Mutations in a minibinder against a Mur ligase C-terminal domain-containing protein

The target is a Mur ligase C-terminal domain-containing protein from unclassified Planctomycetota.

Target sequence: MIVLDYAHTVDSMRSLKHALFENFKFNRLILILGFSQDKDLDNILKEVATVGDSIIVTRSKNPRAALPEDLCQRIEKLCYKQPVIFDNTLDAVIEAKRIATKNDLICITGSAYVAGEAMQVLKAI

Starting binder sequence: QTLFDLDDAEAVRWLRELGEELIELRRQDPNAPGLWRIRHYPGAPDSDDPLNPPFRFMVIYEENQ

Computed backbone of the complex, before any changes:
């Protein structure tokens, strides 16, 4: 099961996180994260990355997208986790599907751009 | 098609419309590899933030298993 969302604030990420754990049964949460660089990245990542069992950082083609390497560095410092880095949504989606079992939940969030690009990828493959 | 630099509200609207389109395409093709759904969930109650309203949506994709 794959969830696509657009949460990109601390409050919206709390709402998404609550909805995922209330409404879905899963063994592992696999996160695909991509954000615009103008967001409150440290506080958002503290909220969401801590609950990810596997974390993939990526970006959309949007010019305002934060660099995945920067997202990775922030997650390492704040959450002591080692994300996998991809510079595009296609490779991020392929990797998440490769590592997921039938009991895992994949959640793609951080911007509507990443979510929308991921939906187009899922349609095409 | 998604090369435009949409503002955040426009991008959320685009995401909603894409989800609705994929639901309709799946309804028309029973051999499609997966099922698309839109699910509403509570946002921030009493929020003044137009990007975190009291009711939010997510798009769900389930591949055939």
């Amino acid at each position: 099961m794959i969830v696509l969302d657009y949460a990109h604030t601390v409050d919206s990420m709390r709402s998404l996180k609550h909805a995922l754990f209330e409404n879905f049964k899963f063994n592992r949460l696999i996160l695909i994260l991509g954000f615009s660089q103008d967001k409150d990245l440290d506080n958002i990542l503290k909220e969401v990355a801590t609950v990810g069992d596997s974390i993939i950082v990526t970006r959309s083609k949007n010019p305002r997208a934060a660099l995945p390497e920067d997202l990775c560095q922030r997650i390492e410092k704040l959450c002591y986790k080692q994300p996998v880095i991809f510079d595009n949504t296609l490779d991020a989606v392929i990797e998440a599907k490769r590592i997921a079992t039938k009991n895992d939940l994949i959640c793609i969030t951080g911007s509507a751009y990443v979510a929308g690009e991921a939906m187009q990828v899922l349609k095409a493959i | 098609q998604t090369l435009f630099d949409l503002d955040d509200a426009e991008a959320v609207r685009w995401l909603r419309e894409l989800g609705e389109e994929l639901i309709e395409l799946r309804r028309q093709d029973p051999n499609a590899p997966g099922l698309w759904r839109i699910r509403h969930y509570p946002g921030a109650p009493d929020s003044d933030d137009p990007l975190n309203p009291p009711f939010r949506f997510m798009v769900i994709y389930e591949e055939n298993q």

All structures and binding outcomes here are computed, and none comes from an experiment.

The mutant with tyrosine in place of both Gln1 and Arg56, and proline in place of Ile60, is predicted to grip the target far less tightly than the starting design. It has no reliable modelled position. Arg56 had formed a salt bridge with target Asp5, and proline may distort the binder strand that pairs with the target.

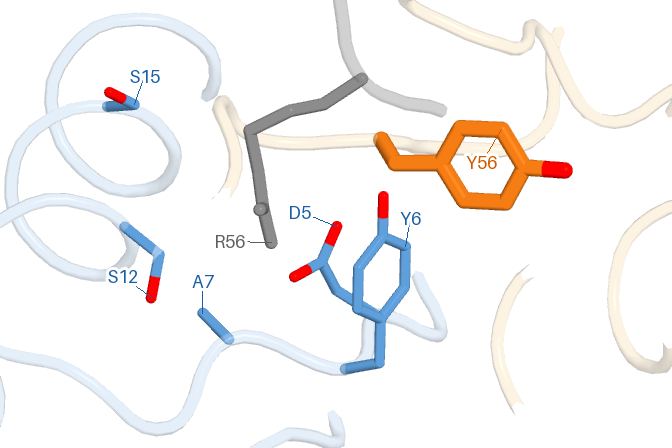
Tyrosine in place of Arg56, overlaid on the starting pose near target Asp5, Tyr6 and Ser12, with the old side chain gray, the new one orange and target residues blue. Throughout, dashed lines are the polar contacts of just the one model drawn; the text goes by what most predictions agree on, which may be fewer bonds.

Introduced into the starting binder, tyrosine in place of both Leu6 and Leu51, with proline in place of Val12, severely compromises predicted affinity. Again the binder cannot be placed with confidence. Proline may break the helix where Val12 met target Tyr6.

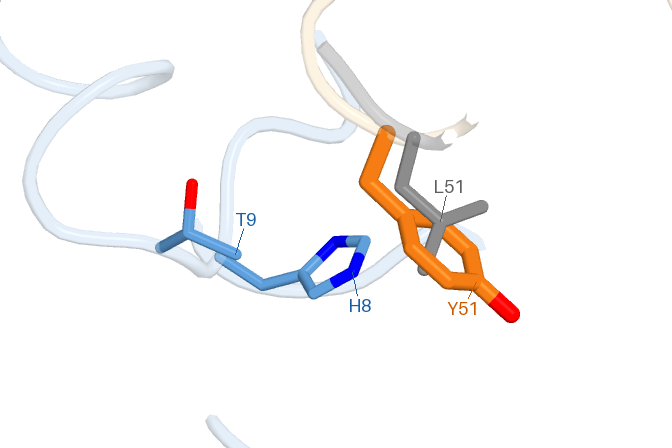
Tyrosine in place of Leu51, near target His8 and Thr9.

Compared with the starting design, the binder carrying glutamate in place of Leu15, methionine in place of Arg37 and leucine in place of Tyr61 shows a large predicted loss of affinity. Leu61 keeps its strand contacts, but Glu15 abandons target Tyr6, Ala112, Ala115 and Met119, and the binder shifts. A charge probably suits this nonpolar patch poorly.

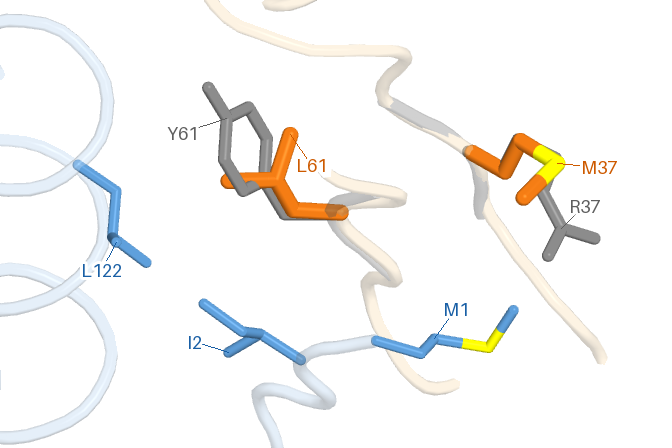
Leucine in place of Tyr61 and methionine in place of Arg37, near target Met1, Ile2 and Leu122.

A mutant with phenylalanine in place of Leu15, leucine in place of Ala32 and isoleucine in place of Tyr41 roughly matches the starting design in predicted binding. Phe15 gives up target Ala112 but reaches Leu4 and Asp5, while Ile41 loses the hydrogen bond to target Asp5 and touches only Ala19. These effects may cancel.

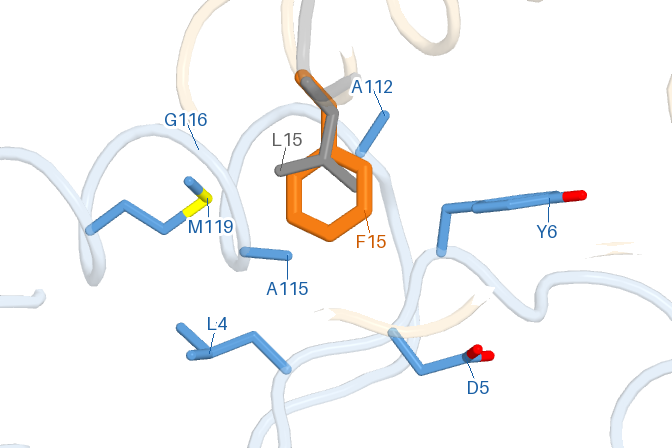
Phenylalanine in place of Leu15, among target Leu4, Tyr6, Ala115 and Met119.

The form with phenylalanine in place of Leu15, alanine in place of Gly19 and tyrosine in place of Leu22 is predicted to grip more tightly and becomes the best design so far. Phe15 again reaches target Leu4, Ala19 rests against target Met119, which glycine only grazed, and Tyr22 adds target Gln120. Fuller packing along the binder helix plausibly explains the gain, though no single mutation can be credited.

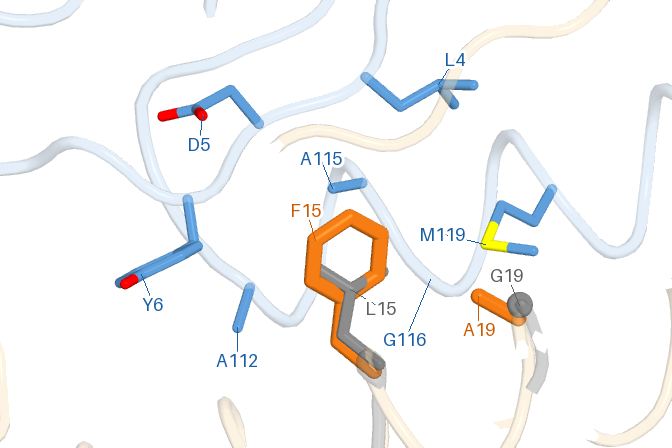
Phenylalanine in place of Leu15 and alanine in place of Gly19, near target Leu4, Tyr6 and Met119.

Introduced into this design, valine in place of Asp5, glutamate in place of Leu18 and leucine in place of Ile60 sharply reduce predicted affinity. Val5 loses a salt bridge with target Arg64, and Leu60 trades target Met1 for Val3. Glu18 pairs with target Lys123 but leaves Gly116, Met119 and Gln120, apparently a poor exchange.

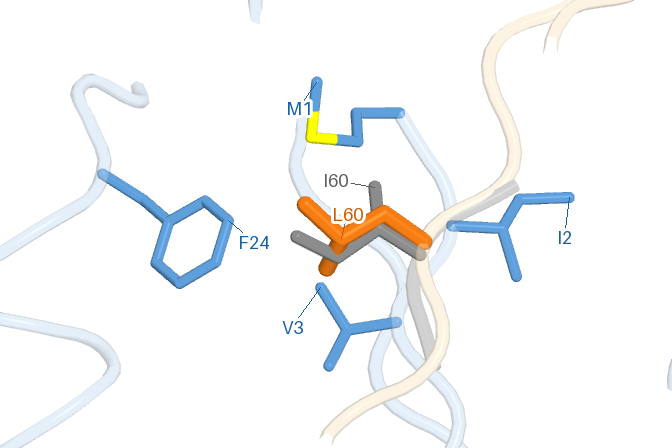
Leucine in place of Ile60, near target Met1, Val3 and Phe24.

Relative to the best design so far, the mutant carrying glutamate in place of Gln1 and phenylalanine in place of both Leu18 and Ile60 shows a large predicted loss of affinity. Phe18 only brushes the target residues that leucine covered, and Phe60 exchanges target Phe24 for Val3. The rigid rings may fit these sites less well.

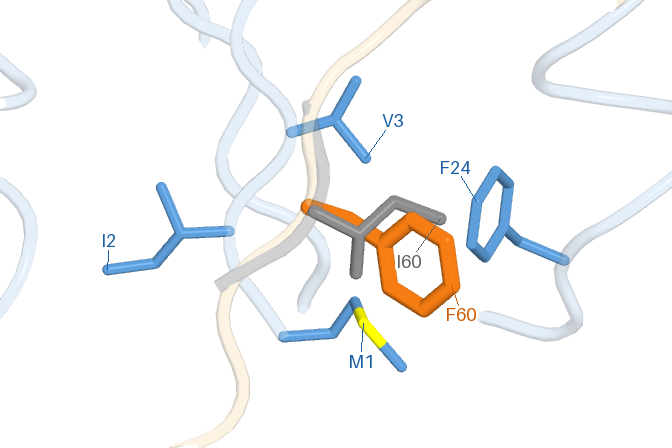
Phenylalanine in place of Ile60, near target Met1, Val3 and Phe24.

With isoleucine in place of Thr2, glutamate in place of Tyr41 and alanine in place of Arg56, the binder is predicted to underperform the best design so far. Both the hydrogen bond from Tyr41 and the salt bridge from Arg56 to target Asp5 disappear, probably leaving that carboxylate poorly compensated.

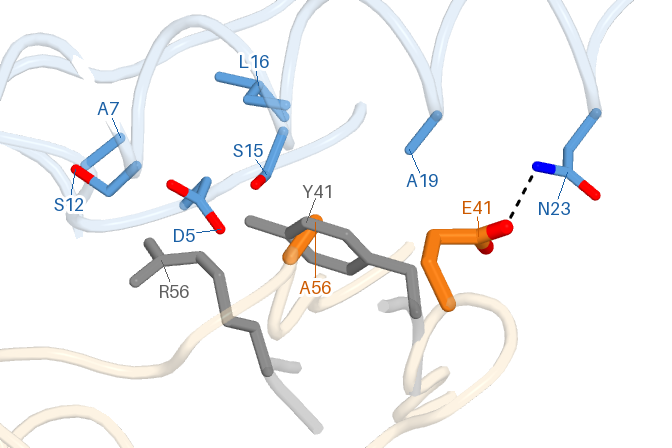
Glutamate in place of Tyr41 and alanine in place of Arg56, near target Asp5, Ser15 and Ala19.

The mutant with alanine in place of Leu6, tyrosine in place of Asn52 and isoleucine in place of Phe57 is expected to grip about as tightly as the best design so far, and is not kept. Ala6 retains the backbone hydrogen bond to target Tyr113, and Ile57 still meets target Tyr6. Tyr52 leaves target Ser12 at little apparent cost.

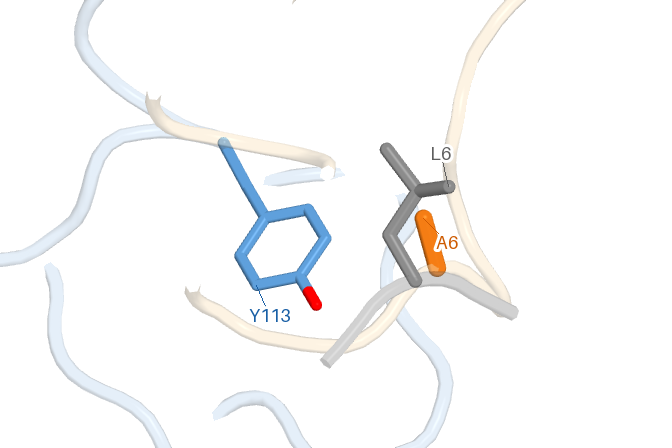
Alanine in place of Leu6, beside target Tyr113.

Introduced together, serine in place of Val12, isoleucine in place of Val59 and threonine in place of Ile60 lower predicted affinity. All three keep their partners, so their contacts do not explain the decline. Hydroxyl groups may suit target Tyr6, Met1 and Phe24 poorly, and binder Arg39 also loses its hydrogen bond to target Asn23.

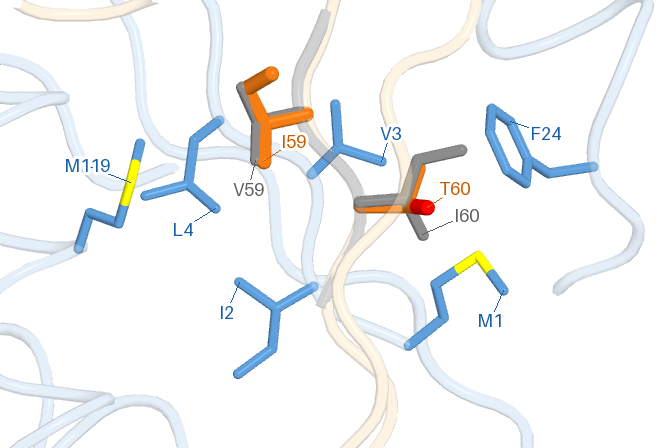
Isoleucine in place of Val59 and threonine in place of Ile60, near target Met1, Leu4 and Phe24.

Against the best design so far, the binder carrying phenylalanine in place of Val12, tyrosine in place of Trp14 and methionine in place of Phe15 shows a predicted loss of affinity. Phe12 still meets target Tyr6, while Tyr14 exchanges contact with target Gly116 for a hydrogen bond to Gln120. Neither Met15 nor Ala19 now reaches target Met119, which may account for the loss.

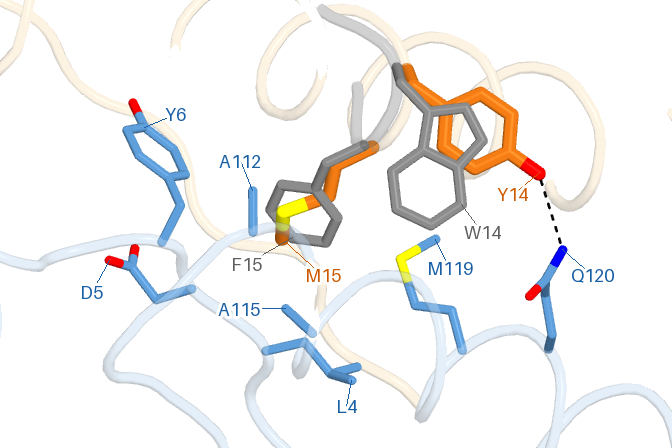
Methionine in place of Phe15 and tyrosine in place of Trp14, near target Tyr6, Met119 and Gln120.

A mutant with glutamate in place of Phe4, serine in place of Asp7 and phenylalanine in place of Ala32 is predicted to outperform the best design so far, and replaces it. Glu4 meets target Pro63, while Phe32 and its neighbour Pro33 settle against target Lys123. None had a steady contact before, and Ser7 remains marginal, so the gain may come from a wider interface.

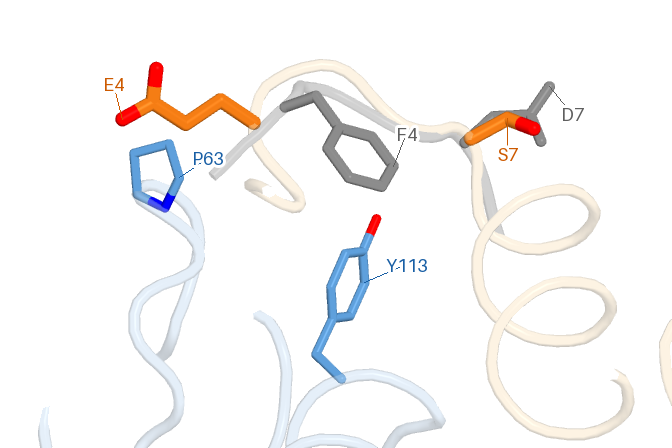
Glutamate in place of Phe4 and serine in place of Asp7, near target Pro63 and Tyr113.

The form with asparagine in place of both Leu6 and Asp49, and arginine in place of Pro33, is predicted to grip less tightly than this new best. Asn6 loses the backbone hydrogen bond to target Tyr113, and Arg33 leaves target Lys123. New hydrogen bonds from Arg33 to target Ile125 and Asn49 to target Tyr6 apparently do not compensate.

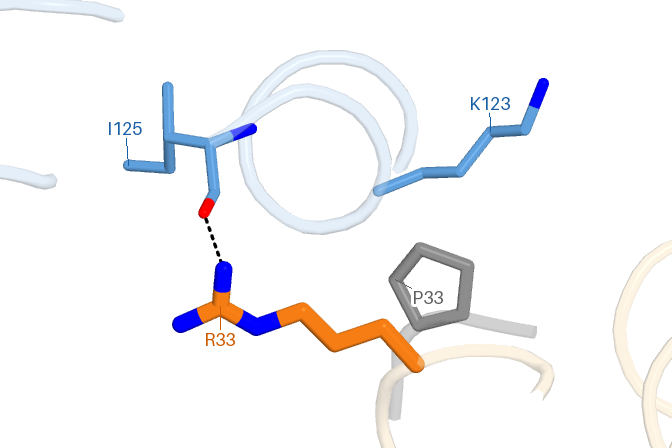
Arginine in place of Pro33, near target Lys123 and Ile125.

Introduced into the best design so far, valine in place of Ala19, histidine in place of Pro42 and tyrosine in place of Gly43 roughly conserve predicted affinity and are not kept. Val19 preserves contact with target Met119, and His42 stays peripheral. Tyr43 reaches target Asp11 and Ser12 as binder Asn52 loses them, suggesting an even trade.

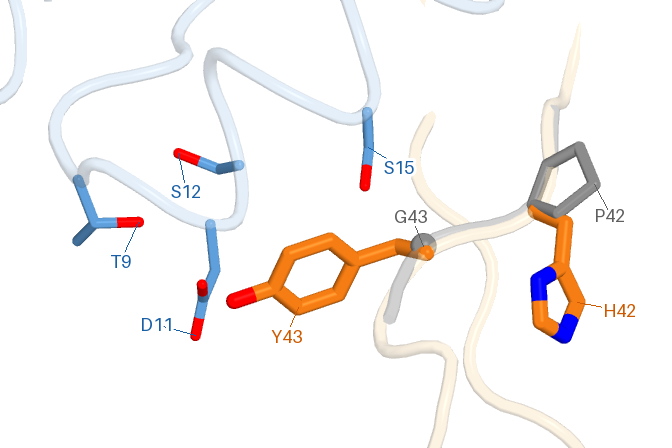
Tyrosine in place of Gly43 and histidine in place of Pro42, near target Asp11, Ser12 and Ser15.

Compared with the same design, the mutant carrying aspartate in place of Ser7, alanine in place of Leu51 and lysine in place of Arg56 shows little change in predicted affinity and is set aside. Ala51 still touches target His8. Lys56 loses the salt bridge to target Asp5, so that bond appears dispensable here, perhaps offset by a new hydrogen bond from binder Asp49 to target Thr9.

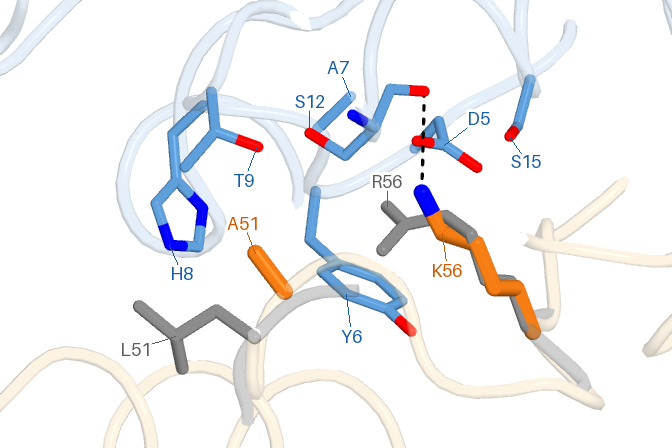
Lysine in place of Arg56 and alanine in place of Leu51, near target Asp5, Tyr6 and His8.

With leucine in place of both Tyr22 and Phe32, and isoleucine in place of Tyr41, the binder is predicted to underperform the best design so far. Leu22 keeps its partners, but positions 32, 33 and 36 all lose target Lys123. Ile41 again gives up target Asp5, Ser15 and Leu16. Since an earlier mutant tolerated Ile41, the uncovered lysine may contribute to the decline.

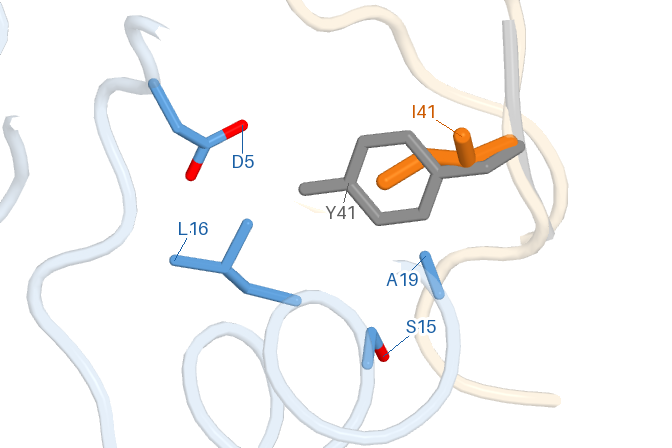
Isoleucine in place of Tyr41, near target Asp5, Ser15, Leu16 and Ala19.

The best design overall adds Glu4, Ser7, Phe15, Ala19, Tyr22 and Phe32 to the starting binder. It is predicted to bind more tightly than the start, with a confidently modelled interface.

Final binder sequence: QTLEDLSDAEAVRWFRELAEEYIELRRQDPNFPGLWRIRHYPGAPDSDDPLNPPFRFMVIYEENQ

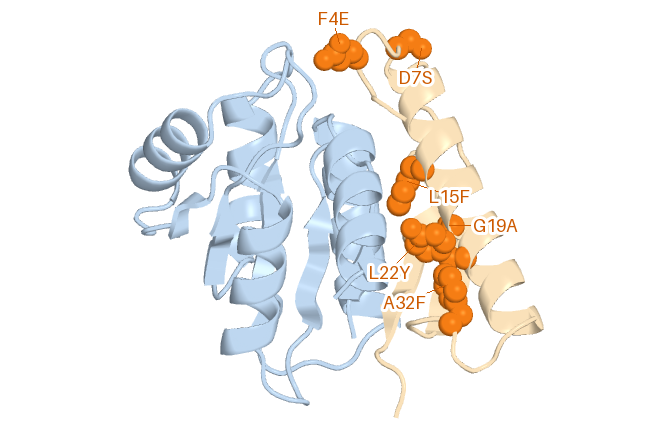
The final complex, with the target pale blue, the binder pale orange and the mutated side chains as orange spheres.

The predictions favor a binder that pairs its strand with target Ile2 and Leu4, through the backbones of Tyr61 and Val59, and lays a nonpolar helix face across target Tyr6, Ala115, Gly116 and Met119. That face does best with phenylalanine at position 15, leucine at 18, alanine or valine at 19 and tyrosine at 22. Around it, the favored design keeps isoleucine at 60 against target Met1 and Phe24, tyrosine at 41 near target Asp5, a backbone hydrogen bond from position 6 to target Tyr113, and Phe32, Pro33 and Trp36 over target Lys123.

The predictions weigh against proline at binder positions 12 and 60, glutamate at 15 and 18, and removing both partners of target Asp5 together. Every mutant that replaces Val12, Leu18 or Ile60 fares worse, whereas positions 7, 51, 52 and 57 appear more tolerant. Because mutations always come in groups, these preferences remain inferences.